The target is large ribosomal subunit protein uL10 from Pseudomonadota: MAKSRELKSEMLEDAQQSIKDASSIIYGEYRGLDVESMTQLRKTSRSVGVKLKIYKNTIFKKALAGSKFESLNERLDGPLVYGISSDAVAPAKLLVDFSKENEGLVVKGGALDGSILDLNSVKALAAIPPRNELIGKLLGVANGPIQGFVRTLNEVPSRLVRVLSAIRDQK

The starting design is a minibinder of 78 residues: QNEEKRALQQAMIIEVSLLLVNARQYKGQPKIQKALRKLANEERGVFNSMKKMFADDPAFLKKMEEKFAKLDEIFADQ

In silico complex, binder last:
Amino acid sequence: MAKSRELKSEMLEDAQQSIKDASSIIYGEYRGLDVESMTQLRKTSRSVGVKLKIYKNTIFKKALAGSKFESLNERLDGPLVYGISSDAVAPAKLLVDFSKENEGLVVKGGALDGSILDLNSVKALAAIPPRNELIGKLLGVANGPIQGFVRTLNEVPSRLVRVLSAIRDQK
Amino acid sequence: QNEEKRALQQAMIIEVSLLLVNARQYKGQPKIQKALRKLANEERGVFNSMKKMFADDPAFLKKMEEKFAKLDEIFADQ
Repeated sequence: MAKSRELKSEMLEDAQQSIKDASSIIYGEYRGLDVESMTQLRKTSRSVGVKLKIYKNTIFKKALAGSKFESLNERLDGPLVYGISSDAVAPAKLLVDFSKENEGLVVKGGALDGSILDLNSVKALAAIPPRNELIGKLLGVANGPIQGFVRTLNEVPSRLVRVLSAIRDQK
Repeated sequence: QNEEKRALQQAMIIEVSLLLVNARQYKGQPKIQKALRKLANEERGVFNSMKKMFADDPAFLKKMEEKFAKLDEIFADQ
């Protein structure tokens, strides 16, 4: 009774803290994962700086209210696991890559900077190289590559926009 | 046709959102900010050239305008 109320309050505060500095939130259905697979997913999430969380939808929806991710509320259905990070790419890459090897995890969608992403957009986001790998390569090169580094951080969606725009311009 | 239009909308939202996240992340790094500003100007040009295609989706246009406005605020605060 008092403990149940305290536990709900703790989970809400945890969810709010997880969202506070988040750049991306990616979610999926996880019920097909066994304990060993979930343990491995949690281990990998820690190594890449992704908060891997399971929240009841009612609690997570309360945490989303008033945040830049509020629009996710309409997309949340059933038991979900959330990958949350200040890195724009890391949660998408974690969950998409894991789902390729583990059918029990089904990626459903996400949000980037408050904008809703469908599954294809999540997959596109997952294809971008990790930020720490890119920064490591940049530090080994002179200032000339900074423009290339910035383009690499944004390149996958830009290629899609340019390709679709080029198709439209062909008349 | 509607699928291609929706895919383009999603790609444009992803691109400007990545610019925003990166502009916030790399505050105080003038060379990276300059490169981000140049890329943002290119993407704004693409968006402006395609506005008429999306005239039937004012919510999308508003969202894109808001994100570019946030980019301008970040770049002005350098």

The site combines target strands and loops around Leu112, Asp113 and Ser115 with a largely hydrophobic helical surface that includes Phe149, Val150 and Leu153. The binder's first helix spans both regions, its second lies against the helical surface, and its third reaches target Asp113 through Lys67.

All structures and binding effects described here are computed, not measured. Each mutant is made from the working design, the best binder so far, and compared with it. Changes are always in the binder.

## Mutant 1: positions 10 and 67

The mutant with Gln10 to Thr and Lys67 to Ser loses predicted binding strength against the starting design. Gln10 hydrogen-bonds to target Ser121 and the Ile116 backbone, while Lys67 forms a salt bridge with target Asp113 and hydrogen-bonds to its backbone and to Ser115. Shorter side chains may not reach these partners, but the mutant cannot be placed reliably on the target. Neither change is kept.

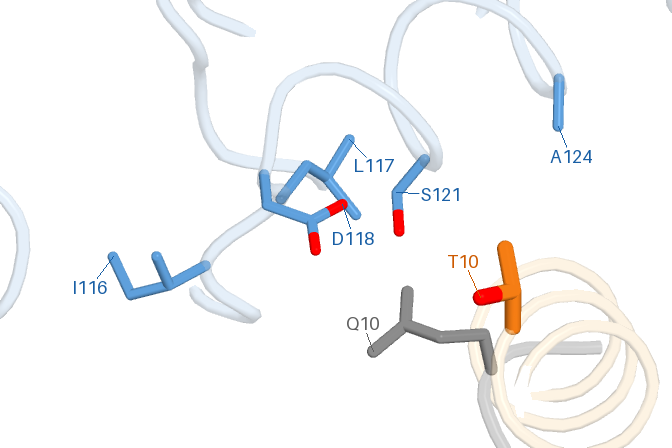
Gln10 to Thr, with the old side chain gray, the new one orange, and target residues including Ile116 and Ser121 blue. Throughout, dashed lines are the polar contacts of just the one model drawn; the description keeps to bonds found in a majority of the models.

## Mutant 2: position 18

Once Leu18 is changed to Val, the predicted interaction stays about as strong. Leu18, on the first helix, rests against target Leu112, Leu125, Asn154 and Pro157. The shorter valine only grazes its neighbours, and the binder shifts, losing packing at Met12, Glu15 and Leu19. The contacts do not explain why this costs so little. Leu18 stays.

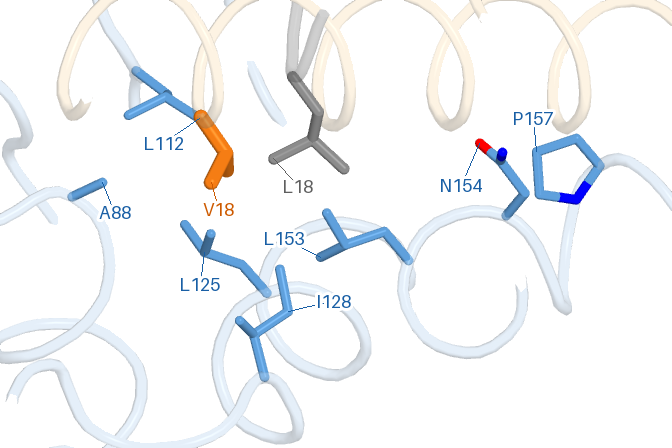
Leu18 to Val, among target residues including Ala88, Leu112, Leu125 and Ile128.

## Mutant 3: positions 31 and 43

With Lys31 to Leu and Glu43 to His, predicted affinity shows no real departure from the working design. On the second helix, position 31 moves from target Ile146 to Leu139, and position 43 trades a salt bridge with target Arg162 for a faint contact with Val150. The shifted binder gains packing in some places and loses it in others, which may balance out. Both changes are set aside.

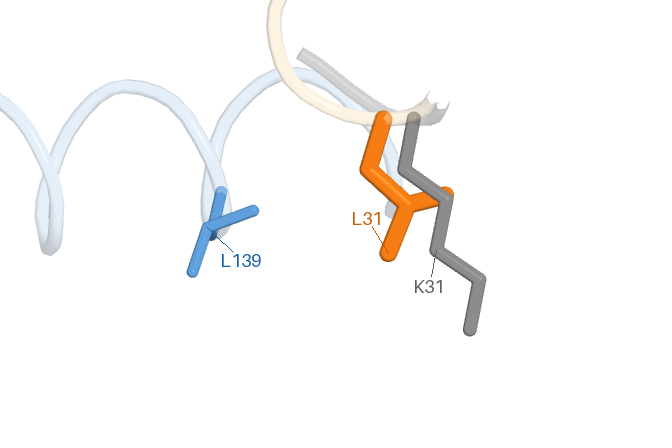
Lys31 to Leu beside target Leu139, with the old binder laid onto the new pose.

## Mutant 4: position 22

The Asn22 to Tyr mutant gains predicted strength over the working design. Asn22, on the first helix, lies against target Leu153, whereas the tyrosine meets Leu134 as the binder shifts. An aromatic ring plausibly suits this hydrophobic surface better than a small amide, enough to outweigh lost contacts at binder Leu8 and Gln10. Tyr22 is carried forward.

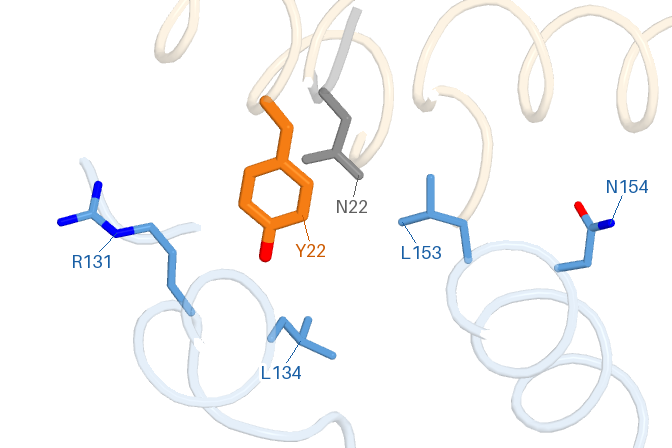
Asn22 to Tyr, with target Arg131, Leu134, Leu153 and Asn154.

## Mutant 5: positions 13 and 26

Once Ile13 to Gly and Tyr26 to Asn are made, the modelled interaction is severely undermined. Position 13 loses its slight contact with target Ser115, and position 26 exchanges packing against target Ile135 for a hydrogen bond to Arg131. The binder moves, and its Lys67 lets go of target Asp113. Glycine may destabilize the first helix, but the changes cannot be separated, and both are dropped.

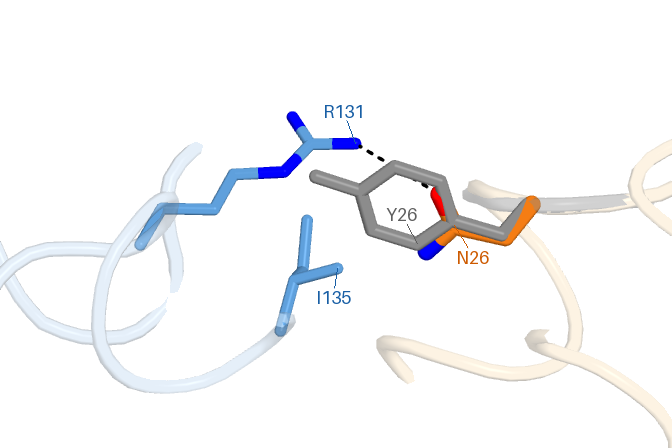
Tyr26 to Asn near target Arg131 and Ile135, with the old binder laid onto the new pose.

## Mutant 6: position 35

Predicted affinity declines with Ala35 to Trp. The alanine, on the second helix, has no stable partner in the working design, while the tryptophan reaches target Val150. The binder also shifts, so making room for the large ring may cost more than the contact returns. Ala35 stays.

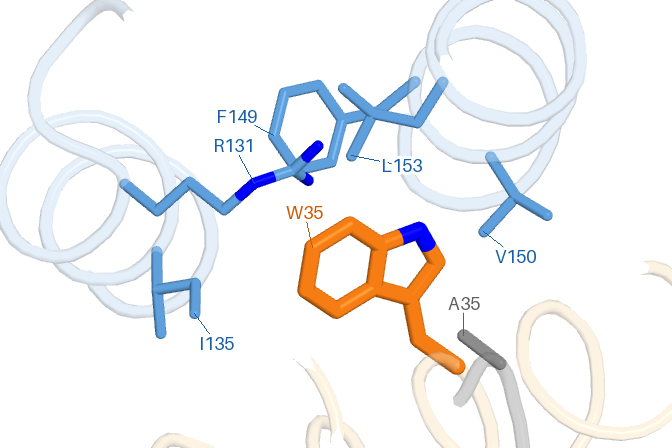
Ala35 to Trp, with target residues including Phe149, Val150 and Leu153.

## Mutant 7: position 15

The Glu15 to Val mutant roughly keeps the predicted strength of the working design. Glu15 lies against target Pro157, whereas valine only brushes Asn154 in a shifted pose. This first-helix position seems not to depend on its charge. The change is not adopted.

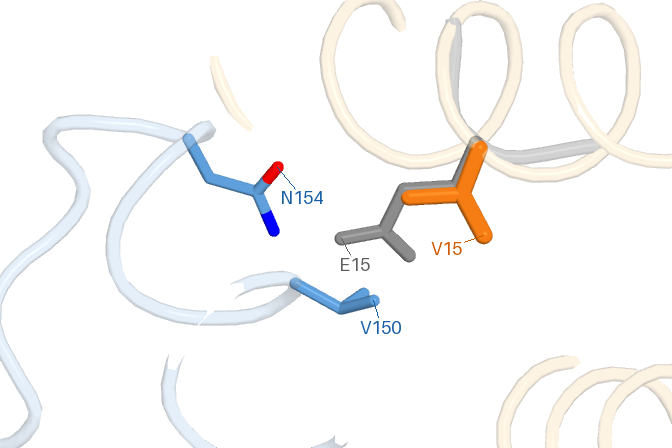
Glu15 to Val near target Val150 and Asn154, with the old binder laid onto the new pose.

## Mutant 8: position 67

Once Lys67 is changed to Glu, the predicted interaction is weakened. The salt bridge to target Asp113 disappears, along with the hydrogen bonds to its backbone and to Ser115, and two negative charges now sit close together. Binder Gln25 gains a hydrogen bond to target Ser23, but this apparently cannot offset the lost bonds and the repulsion. Lys67 stays.

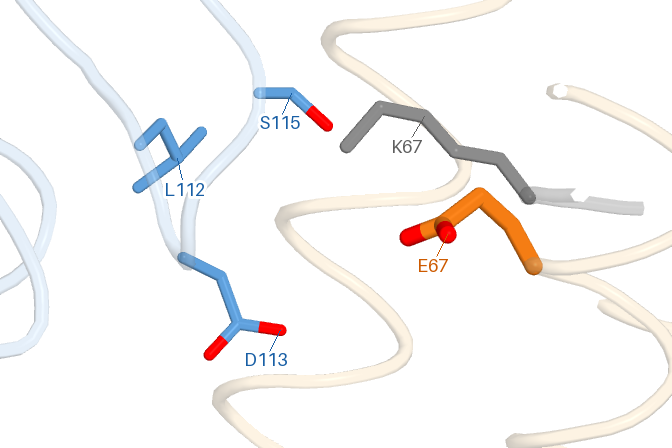
Lys67 to Glu, with target Leu112, Asp113 and Ser115.

## Mutant 9: positions 11 and 22

With Ala11 to Leu and Tyr22 to Val, predicted affinity falls far below that of the working design. Ala11 has no consistent target contact, while Tyr22 rests on target Leu134. Losing the ring or crowding position 11 could be responsible, but the mutant has no reliable bound structure to inspect. Both changes are discarded.

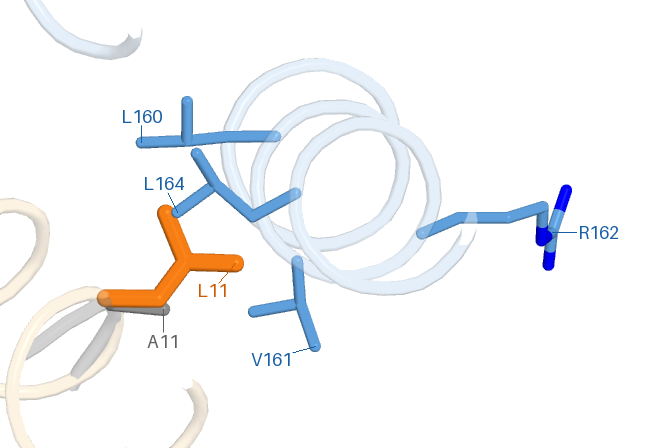
Ala11 to Leu near target Leu160, Val161, Arg162 and Leu164, with the mutant laid onto the earlier design's pose.

## Mutant 10: positions 3 and 20

The mutant with Glu3 to Asp and Leu20 to Asp loses predicted strength against the working design. Position 3 makes no lasting target contact in either form. Leu20 skims target Asp113, so aspartate here brings like charges together. That repulsion is the likelier cause, although aspartate is also a poor helix former at either position. Neither change is kept.

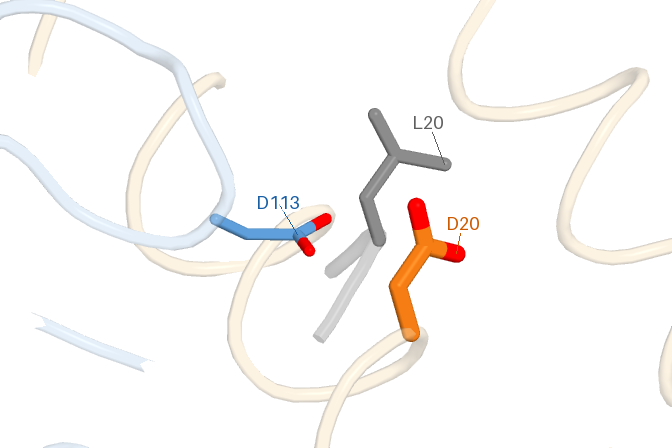
Leu20 to Asp, beside target Asp113.

## Mutant 11: positions 26 and 63

Once Tyr26 to Ser and Lys63 to Glu are made, the modelled interaction is strengthened. Position 26 gives up its packing against target Ile135 and just reaches Arg131. On the third helix, Glu63 hydrogen-bonds to target Ser115, which the lysine only grazed. The gain could come from that bond, the smaller residue at 26 or the accompanying shift in pose. Both changes are carried forward.

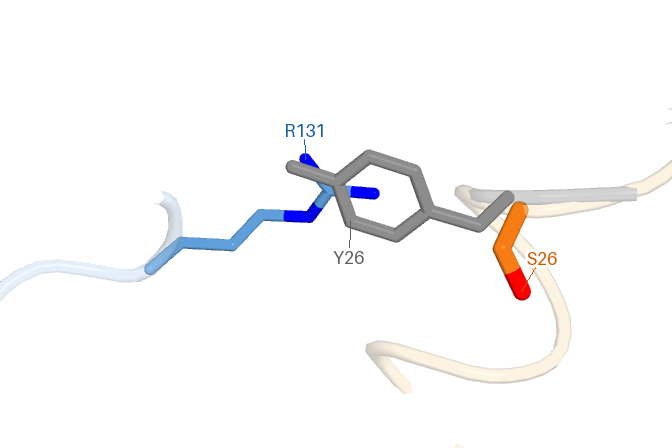
Tyr26 to Ser near target Arg131, with the old binder laid onto the new pose.

## Mutant 12: positions 11 and 25

Predicted affinity declines with Ala11 to Val and Gln25 to Glu. Position 11 goes from brushing target Pro157 to packing against Leu160. Gln25 hydrogen-bonds to target Arg131 and the Ser86 backbone, whereas glutamate forms a salt bridge with Arg131 but loses the backbone bond. Glutamine's ability to donate a hydrogen bond may matter more than a charge pair, though the valine could also be at fault. Both changes are dropped.

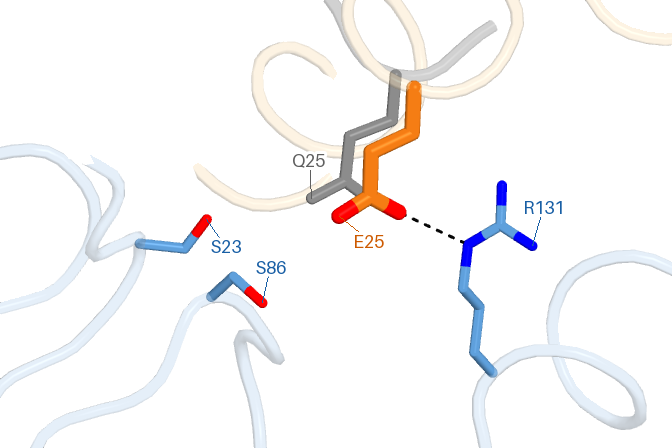
Gln25 to Glu, with target Ser23, Ser86 and Arg131.

## Mutant 13: position 46

The Val46 to Lys mutant gains predicted strength over the working design. Neither side chain at this second-helix position holds a steady contact with the target. Elsewhere, binder Glu4 now meets target Val163, but the local contacts do not explain the gain. Lys46 joins the working design.

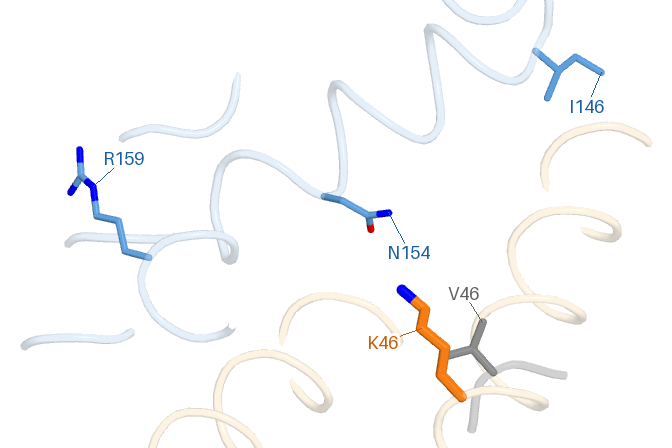
Val46 to Lys, with target Ile146, Asn154 and Arg159.

## Mutant 14: position 10

Once Gln10 is changed to Asn, the predicted interaction is essentially preserved. The shorter amide hydrogen-bonds to target Asp118 instead of Ser121, and binder Glu4 leaves target Val163. One polar partner seems to serve about as well as the other. Gln10 stays.

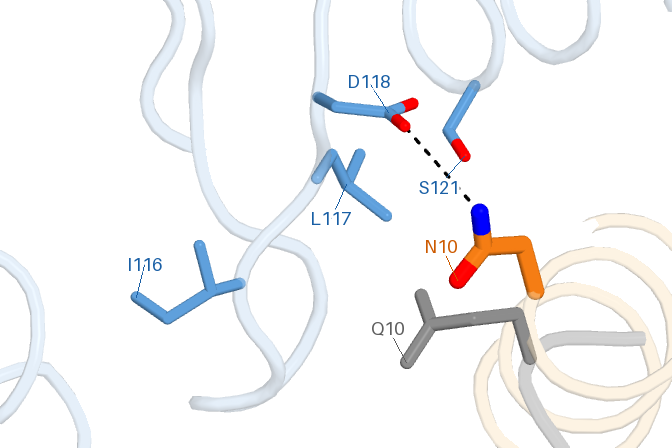
Gln10 to Asn, with target Ile116, Leu117, Asp118 and Ser121.

## Mutant 15: positions 17 and 39

With Ser17 to Asn and Leu39 to Ala, predicted affinity improves. Asn17 keeps the serine's contact with target Leu112, adds packing against Asp113 and hydrogen-bonds to Ser115, while position 39 loses its contact with target Phe149. Binder Tyr22 and Met53 gain packing, and Gln10, Ile32 and Lys67 give up some contacts. The longer reach of Asn17 is a plausible cause, but it is not tested alone. Both changes are carried forward.

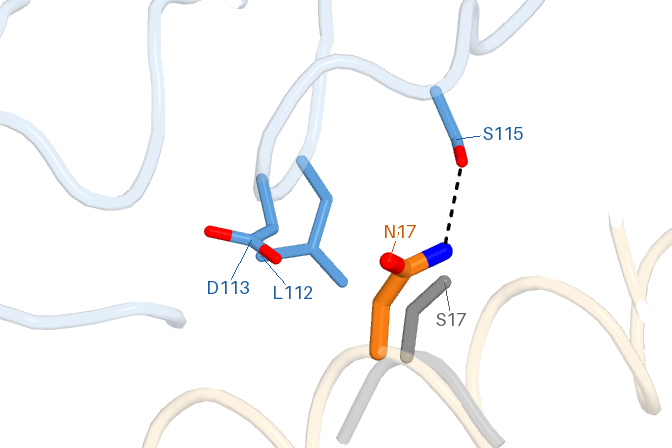
Ser17 to Asn, with target Leu112, Asp113 and Ser115.

## Mutant 16: positions 14 and 31

The mutant with Ile14 to Val and Lys31 to Glu loses predicted strength against the working design. Position 14 still rests on target Ser121, and position 31 still grazes Leu139, but binder Leu18 loses its packing against target Leu112. A looser first helix or the charge reversal may contribute, and the contacts do not settle which. Neither change is kept.

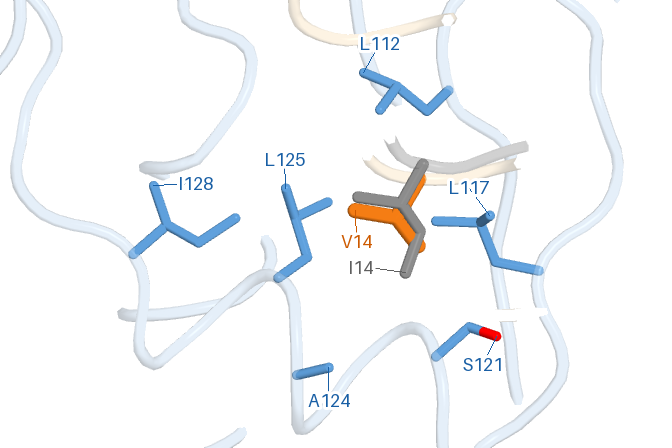
Ile14 to Val, among target residues including Leu112, Leu117, Ser121 and Leu125.

## Mutant 17: position 20

Once Leu20 is changed to Phe, the modelled interaction is undermined. The ring presses against target Asp113, which leucine only skims, and binder Asn17 loses its packing there. A bulky nonpolar group may disturb the polar contacts around this charged residue. Leu20 stays.

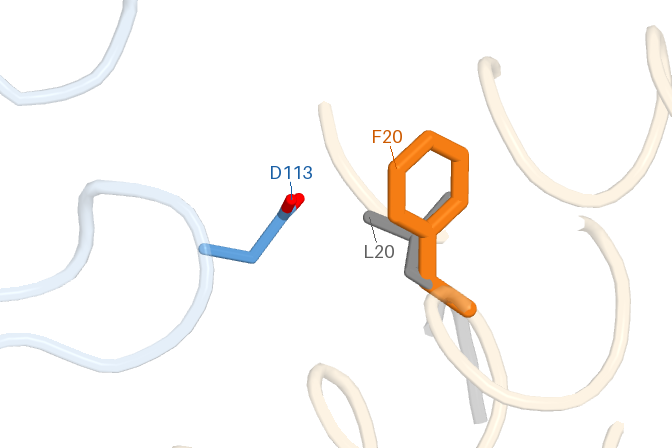
Leu20 to Phe, beside target Asp113.

## The final design

The best design is mutant 15, which is predicted to bind far better than the start. It carries Ser17 to Asn, Asn22 to Tyr, Tyr26 to Ser, Leu39 to Ala, Val46 to Lys and Lys63 to Glu, and its interface is modelled with confidence.

Its sequence is: QNEEKRALQQAMIIEVNLLLVYARQSKGQPKIQKALRKAANEERGKFNSMKKMFADDPAFLKEMEEKFAKLDEIFADQ

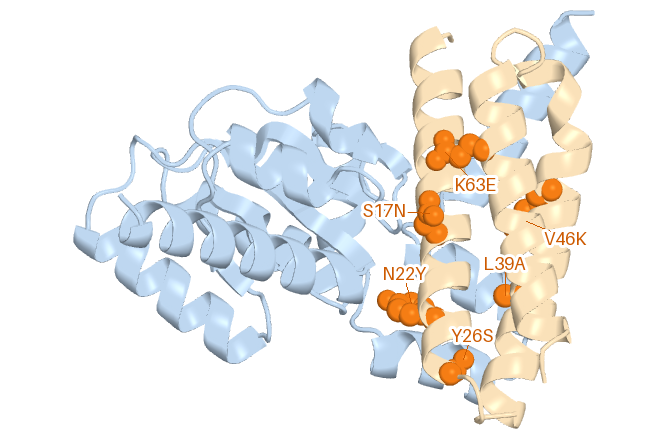
The final complex, with the target pale blue, the binder pale orange, and side chains that differ from the start as orange spheres.

The predictions favor a polar network around target Asp113 and Ser115. Positive side chains at binder positions 24 and 67 form salt bridges with Asp113, although only Lys67 is tested. Binder Asn17 and Glu63 hydrogen-bond to Ser115, each having arrived alongside another change. Neutral amides appear to suit binder position 10, near target Asp118, and position 25, between the target's Ser86 backbone and Arg131.

For packing, the predictions favor tyrosine at binder position 22, which ends up against target Ala88 and Arg131. Hydrophobic residues at 14, 18, 19 and 21 seat the first helix, with valine tolerated at 18. On the second helix, Ile32, Ala35, Leu36 and Met53 cover target Ile135, Leu138 and Leu164. Lysine is favored over valine at 46, for no evident reason.

The changes to avoid, by these predictions, are negative charges facing target Asp113, from position 67 and probably from 20, and bulky rings at 20 or 35. Glycine at 13 and larger residues at 11 are also suspect, though the evidence comes only from paired changes.